# Mutating a nanobody against thiaminase-2

The starting design was a 116-residue nanobody, modelled against a helical patch and adjoining loop of thiaminase-2 from Actinomycetes.

Target sequence: MSLSERLHTVGRPLVDEQLAHPTVAGIAGGDLDERTFASWLEQDYLYLLDYVRVFARLAWQAPPAHLESLIDLAHSTLHEELELHRSLSAEFGADLDGASKGPVCRAYTSWLIAAAADYGEGLAAVYPCMWGYSTLGAELAERAAAAGPRYRRWIETYSDPGFAELTRHVAGMLEESGVDPERAEELFLQGMRFEVDFWTVPE

Starting nanobody: QVQLVESGGGLVQPGGRLRLSCAASGFTSDNVIMQWYRQSPGTERELVAAIIVNTDFTDYGDSVKGRFTISRDNAKTTVYLEMNSLKPEDTATYYCSALYNSKYYWGRGTQVTVSS

This is the structural model for those sequences.
């Protein structure tokens, strides 16, 4: 069993917990409260700014074989995923410039930055976001029509085969990193717990 | 069912120390993030410290880093905030908070006043 197969096995229950979360269920049903989604966009925007920094920190440490991929991930997050958030924020009335991090966003981003001090551990820490969203998107894709046009674009972004390919590529880099498997699992499960908790927007 | 009860607040002189406690009940797992926030009149709540109970990962606000320490007891039912080198700007109501089962819980707060 590869490291990534091991991680996916232990991570599956936390994807199921996300699918059951009222926010995710609301996206899938197309009936999520608009203010709740706007708050989520604000938090995810702030998270993604630090996620870019984490990829940059990993790129600094990367072996030559991984360097281009990490630069590409940082670039695509900055220019594609953040732009999706800006576009959706205009539609839902999110205030990206005025938002501040809630407790989950603050804890998660601080934790990610700390984990990125080690290359292999940092890869294990960023992997939950990619694998979690790719898996969640694939599960929700069957419901994209029910979500209506407002949430369908979000679902289609994360169910896109290109995103799944990027996720598999990061899994390959994690396998090649030499990270201790027990430590990688610990980081992965904590990141997956953050992914579940992140769906509960700040009060 | 979930309850958070803060204690240990009071009046202290600059340079002094205090220890805040948050007694938590009603949790059925240790998948919880425990936090301390503070708020002065006319300001927004500010994160002071956080601990991920099952891994002991800790995080601190910039204004308190190096002076305050968050920790927990072995039974994982009480979270502490050790406050050293207290300054007048640390004067606030301090709140214990938890994220548990996708919901935020708050205590009623305890007052800390740093004044000569």
């Amino acid at each position: 069993m590869s490291l990534s197969e091991r991680l996916h096995t232990v991570g599956r229950p936390l994807v199921d917990e996300q699918l059951a979360h009222p926010t995710v269920a609301g996206i899938a049903g197309g009936d999520l409260d608009e203010r709740t989604f706007a708050s989520w966009l604000e938090q995810d925007y702030l998270y993604l700014l630090d996620y870019v920094r984490v990829f940059a920190r990993l790129a600094w440490q990367a072996p030559p074989a991984h360097l281009e991929s990490l630069i590409d991930l940082a670039h695509s997050t900055l220019h594609e995923e953040l732009e999706l958030h800006r576009s959706l924020s205009a539609e839902f009335g999110a205030d990206l410039d005025g938002a501040s991090k809630g407790p989950v966003c603050r804890a998660y981003t601080s934790w990610l930055i700390a984990a990125a001090a080690d290359y292999g551990e940092g890869l294990a820490a960023v992997y939950p976001c990619m694998w979690g969203y790719s898996t969640l998107g694939a599960e929700l894709a069957e419901r994209a029509a029910a979500a209506g046009p407002r949430y369908r674009r979000w679902i289609e972004t994360y169910s896109d085969p290109g995103f799944a390919e990027l996720t598999r590529h990061v899994a390959g880099m994690l396998e090649e990193s030499g990270v201790d498997p027990e430590r990688a699992e610990e980081l992965f499960l904590q990141g997956m717990r953050f992914e579940v908790d992140f769906w509960t927007v700040p009060e | 069912q979930v309850q958070l009860v803060e204690s240990g607040g009071g009046l202290v002189q600059p340079g002094g120390r205090l220890r805040l406690s948050c007694a938590a009940s009603g949790f059925t797992s240790d998948n919880v993030i425990m936090q301390w926030y503070r708020q002065s009149p006319g300001t927004e709540r500010e994160l002071v410290a956080a601990i991920i109970v099952n891994t002991d990962f800790t995080d601190y606000g910039d204004s308190v880093k190096g002076r305050f320490t968050i920790s927990r007891d072995n039974a994982k039912t009480t979270v502490y905030l050790e406050m050293n080198s207290l300054k007048p700007e640390d004067t606030a109501t301090y709140y214990c908070s938890a994220l548990y089962n996708s919901k935020y819980y708050w205590g009623r707060g305890t007052q800390v006043t740093v004044s000569s």

All structures and outcomes here were computed, and none was verified by experiment. Numbering runs sequentially along each chain, not by an antibody scheme.

The nanobody's CDR2 lay across the helices: I52 against target Q190 and F194, F57 against S110, W111 and A114, and D59 in a salt bridge with R106. In CDR1, I33 met target F194 and Q35 met P103, while framework residues Y37 and L47 rested on target P103 and R106 respectively. CDR3 reached toward the loop, with L99 on target V104 and D197, the S102 backbone hydrogen-bonded to T200, and Y104 spanning P103, T200, P202 and E203.

Each mutant was compared with the baseline, the best design up to that point.

## I33N/T55I

I33N/T55I rendered the nanobody more potent in predicted binding. In CDR2, T55 had only grazed target Q190, whereas isoleucine packed against both Q190 and W111, a natural partner for a greasy side chain. In CDR1, N33 gave up target F194 and just brushed D197. Binder L99 gained target T200, while I52, F57 and D59 each shed some packing. Neither mutation can be credited alone, and both entered the baseline.

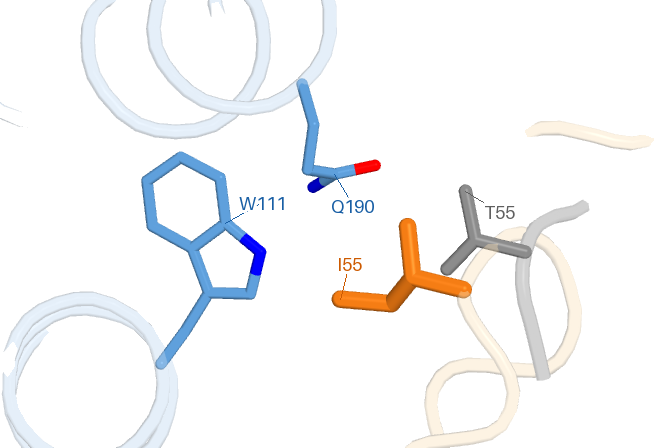
T55I beside target W111 and Q190, with the old side chain gray, the new one orange and target residues blue. Only one of the repeated predictions is pictured each time, with dashes for its possible hydrogen bonds; the description keeps to bonds found in a majority of the models.

## N31Y

N31Y was predicted to make a tighter binder than the baseline. This CDR1 asparagine had scarcely reached target R193. Tyrosine lay against it and hydrogen-bonded to D197, suggesting that a long ring with a polar tip suited this charged patch. The mutation was kept.

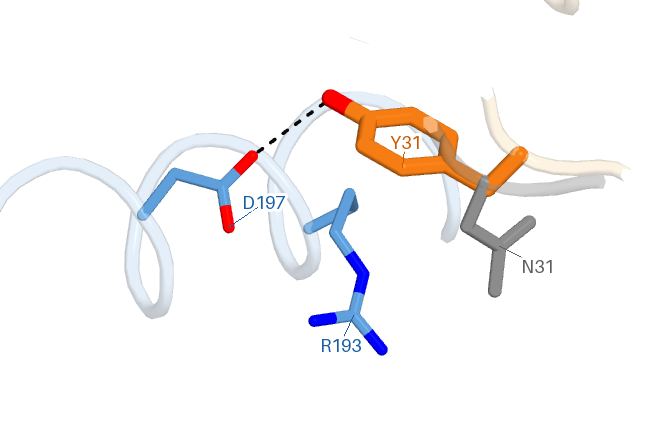
N31Y with target R193 and D197.

## S29F

Think of S29F as a predicted downgrade to binding. Neither side chain at this CDR1 position made lasting contact with the target, but nearby binder Y31 lost its hydrogen bond to target D197. The bulky ring may have disturbed the loop, and it was dropped.

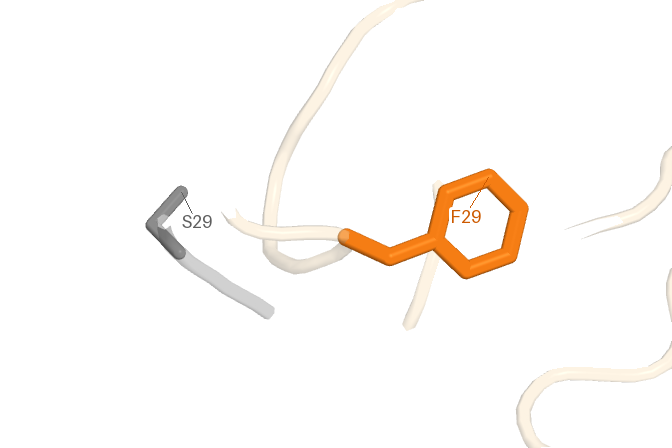
S29F, with the old binder laid onto the new pose and no target residue close enough to draw.

## N33H/Y104R

N33H/Y104R left the nanobody about as potent as before in modelled binding. H33 settled against target P103 and V104. In CDR3, R104 formed a salt bridge with target E203 but lost the tyrosine's packing on T200. Elsewhere, binder Y31, Y37 and D59 gained packing, F57 left target S110, and the backbones of binder Y60 and S102 lost hydrogen bonds to target R106 and T200. Gains and losses may have cancelled, and the baseline stood.

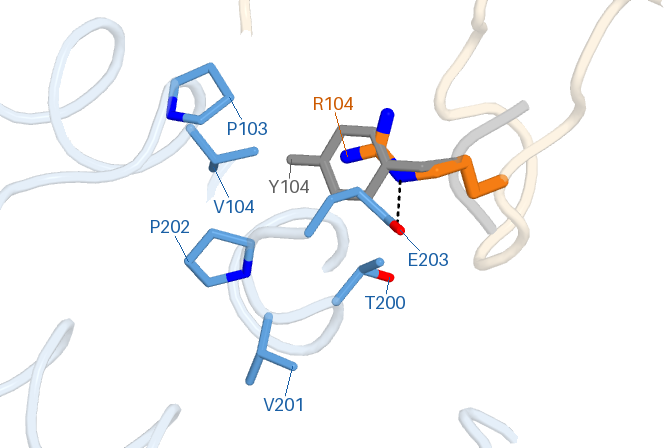
Y104R among target P103, T200 and E203.

## D59E

D59E gave a looser binder in the prediction. The longer CDR2 side chain kept the salt bridge to target R106, packed against it and hydrogen-bonded to S110. However, the backbone of binder Y60 lost its hydrogen bond to R106. The extra carbon perhaps spoiled the spacing around that arginine, so matching charge was not enough. D59 stayed.

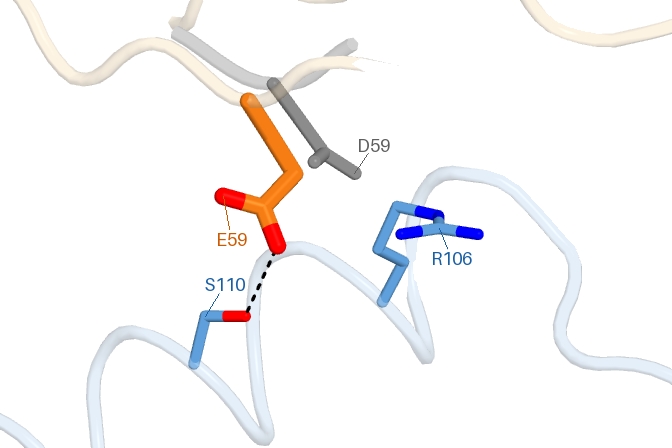
D59E with target R106 and S110.

## Y104P

Y104P amounted to a large downgrade in computed binding. Tyrosine had rested on target T200 and E203, which proline hardly reached. Binder S102 also lost target H21, and a new salt bridge from binder R45 to target E203 did not compensate. Proline probably covered too little surface and may have constrained CDR3. It was discarded.

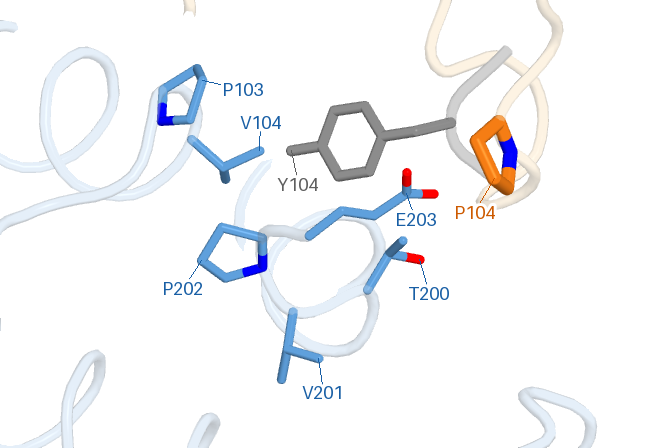
Y104P near target P103, T200 and E203.

## Y31Q

Y31Q rendered the nanobody less potent in predicted binding. Glutamine found no stable partner, giving up the packing on target R193 and the hydrogen bond to D197, although binder Y37 and I52 gained contacts with target P103 and A107. A flexible polar side chain apparently could not replace the ring, and Y31 remained.

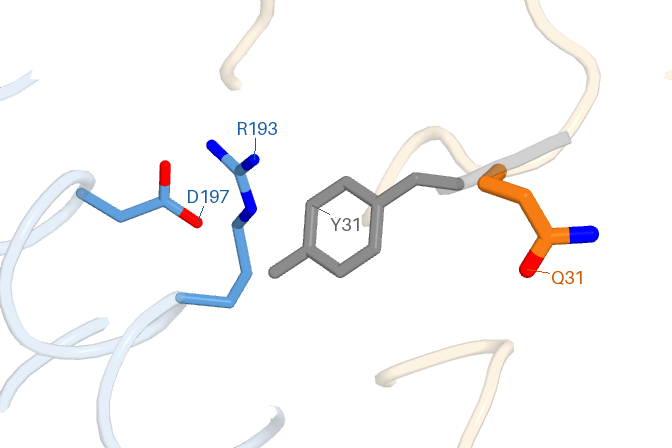
Y31Q with target R193 and D197.

## N54S

N54S was expected to make the binder tighter than the baseline. Both residues at this CDR2 position only skimmed target Q190, so local contacts did not explain the gain. Binder N33 acquired a hydrogen bond to the backbone of target P103, possibly through a small change in seating. S54 was carried forward.

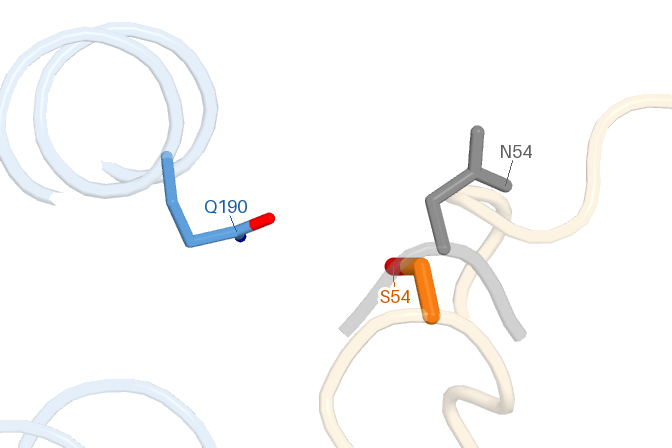
N54S beside target Q190.

## Y31Q/Y104W

Think of Y31Q/Y104W as a major predicted downgrade. In this baseline Y31 only brushed target Q190, and Q31 held no contact. W104 kept target P103 and E203 and hydrogen-bonded to the V201 backbone, but lost T200. The bond from binder N33 to target P103 also disappeared. Y31Q had already hurt alone, so tryptophan's share was unclear. Neither was kept.

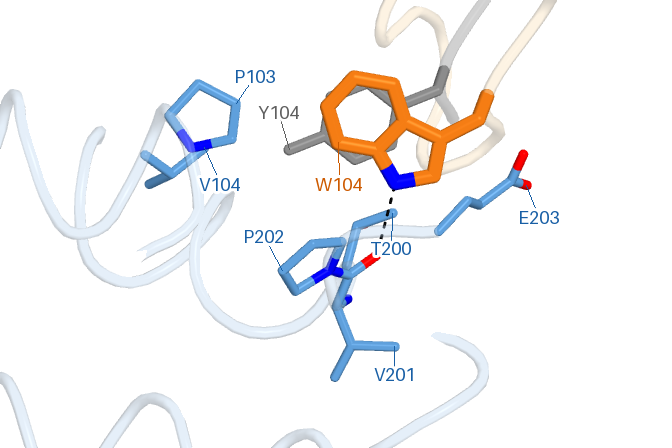
Y104W among target P103, T200, V201 and E203.

## L99Y

L99Y made the nanobody far less potent in modelled binding. The CDR3 leucine had nestled against target D197 and T200, while the mutant could not be placed reliably on the target. Tyrosine may have been too large for the space, though there were no dependable contacts to confirm it. L99 stayed.

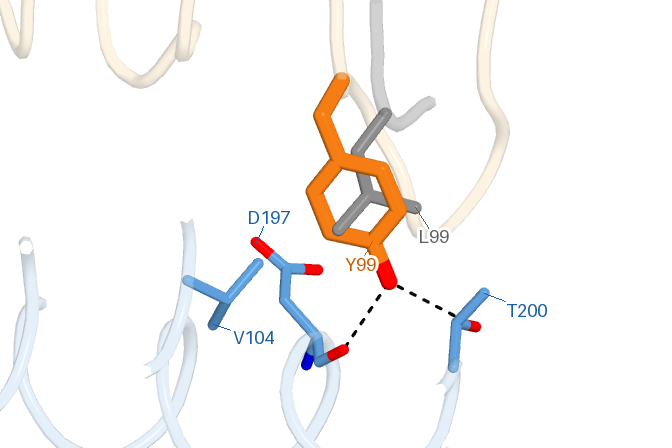
L99Y with target V104, D197 and T200.

## S54L/L99Y

S54L/L99Y was predicted to give a much looser binder. S54 had sat at the fringe near target Q190, and L99 against D197 and T200, but again no trustworthy binding arrangement emerged. Since L99Y had done this alone, the mutant said little about S54L. The baseline was unchanged.

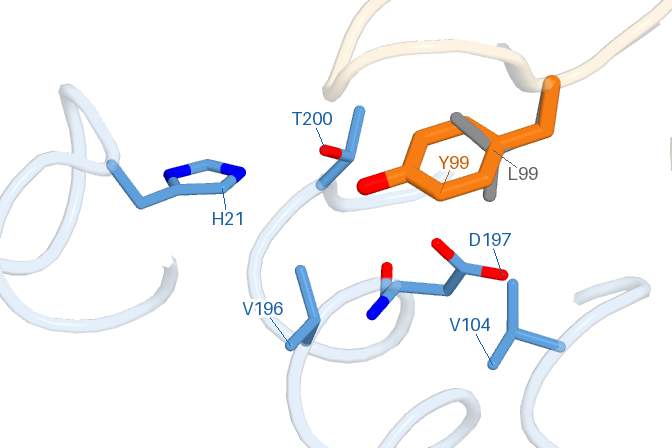
L99Y, laid onto the earlier design's pose, near target H21, V104, D197 and T200.

## D59Y

D59Y was a steep downgrade in computed binding. Tyrosine packed against target R106 and S110 but had no charge to sustain the salt bridge. Binder Y37 and F57 gained packing, while N33 lost its bond to target P103. Together with D59E, this suggested that both charge and short reach mattered here. Aspartate was retained.

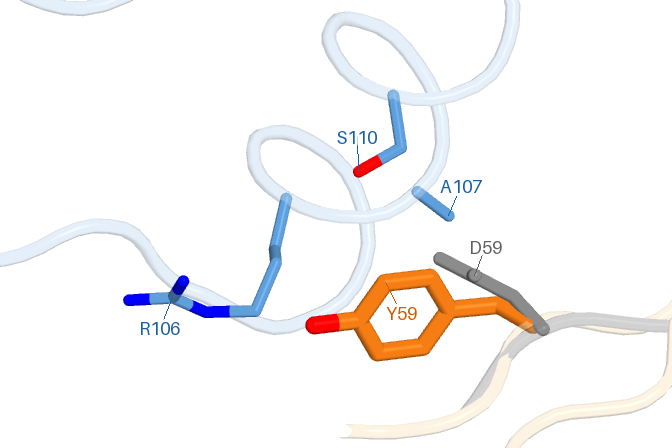
D59Y near target R106, A107 and S110, with the old binder laid onto the new pose.

## I55R/L99H

I55R/L99H rendered predicted binding far weaker. I55 had covered target W111, Q190 and F194, and L99 had covered D197 and T200. The mutant had no convincing placement. Swapping two hydrophobic side chains for polar ones plausibly disrupted that packing, but their effects could not be separated. Both were dropped.

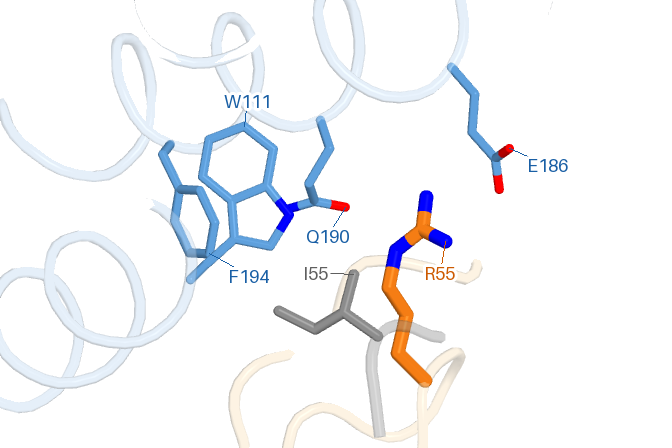
I55R, laid onto the earlier design's pose, near target W111, E186, Q190 and F194.

## I55V/Y104L

I55V/Y104L made a much looser binder in the model. V55 no longer reached target F194, and L104 kept P103 but lost T200 and E203. The nanobody shifted, with new contacts for its I52 and L99 and losses for N33, Q35 and F57. Shrinking side chains in both CDR2 and CDR3 may have unseated it. The baseline held.

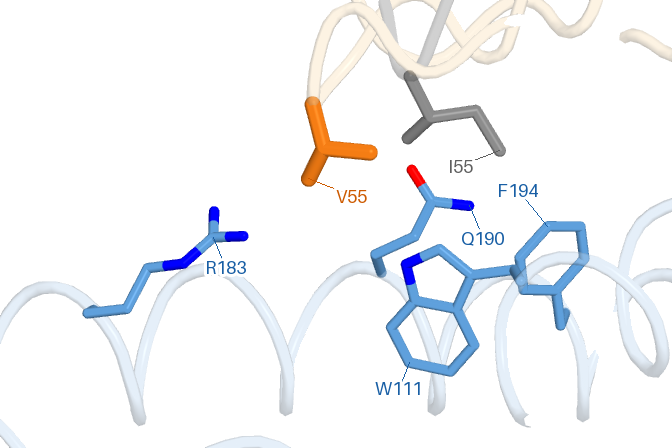
I55V with target W111, R183, Q190 and F194.

## I55V/K103E

Think of I55V/K103E as a downgrade to expected binding. This time valine kept target Q190 and F194 but lost W111, again covering less than isoleucine. Binder position 103 in CDR3 only grazed target T200 with either charge. Binder N33 switched its hydrogen bond from target P103 to D197, L47 gained contacts, and S102 lost its bond to T200. The shorter valine was a plausible cause, though the charge reversal could have contributed. Neither was adopted.

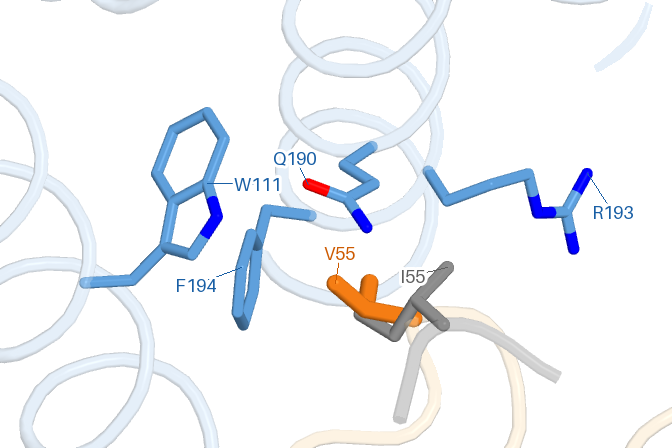
I55V near target W111, Q190 and F194, with the old binder laid onto the new pose.

## The final design: N31Y/I33N/N54S/T55I

The best design was predicted to bind far better than the start, with a confidently modelled interface.

Final nanobody: QVQLVESGGGLVQPGGRLRLSCAASGFTSDYVNMQWYRQSPGTERELVAAIIVSIDFTDYGDSVKGRFTISRDNAKTTVYLEMNSLKPEDTATYYCSALYNSKYYWGRGTQVTVSS

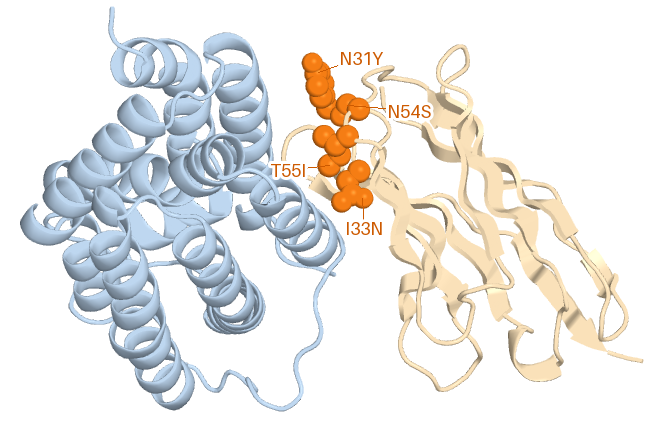
The final complex, with the target pale blue, the binder pale orange and side chains that differ from the start as orange spheres.

## What this target wants

On the helices, the predictions favored a hydrophobic side chain at binder position 55 long enough to span target W111, Q190 and F194, as isoleucine did, with binder I52 and F57 packing alongside. Target R106 was best served by a short acid, binder D59.

Toward the loop, they favored binder L99 against target D197 and T200, and binder Y104 across P103, T200 and E203. Hydrogen bonds completed the interface: binder N33 to the target P103 backbone, the binder S102 backbone to T200, and binder W106 to E203. At the rim, binder Y31 and S54 were preferred, although both ended with only light contact.

The predictions disfavored a bulky ring at binder position 29 or 99, proline at 104, and a longer acid or an aromatic at 59. Shrinking or charging position 55 also fared poorly, though only in paired mutations. Extra contacts alone were a poor guide when they came at the cost of an existing salt bridge or backbone hydrogen bond.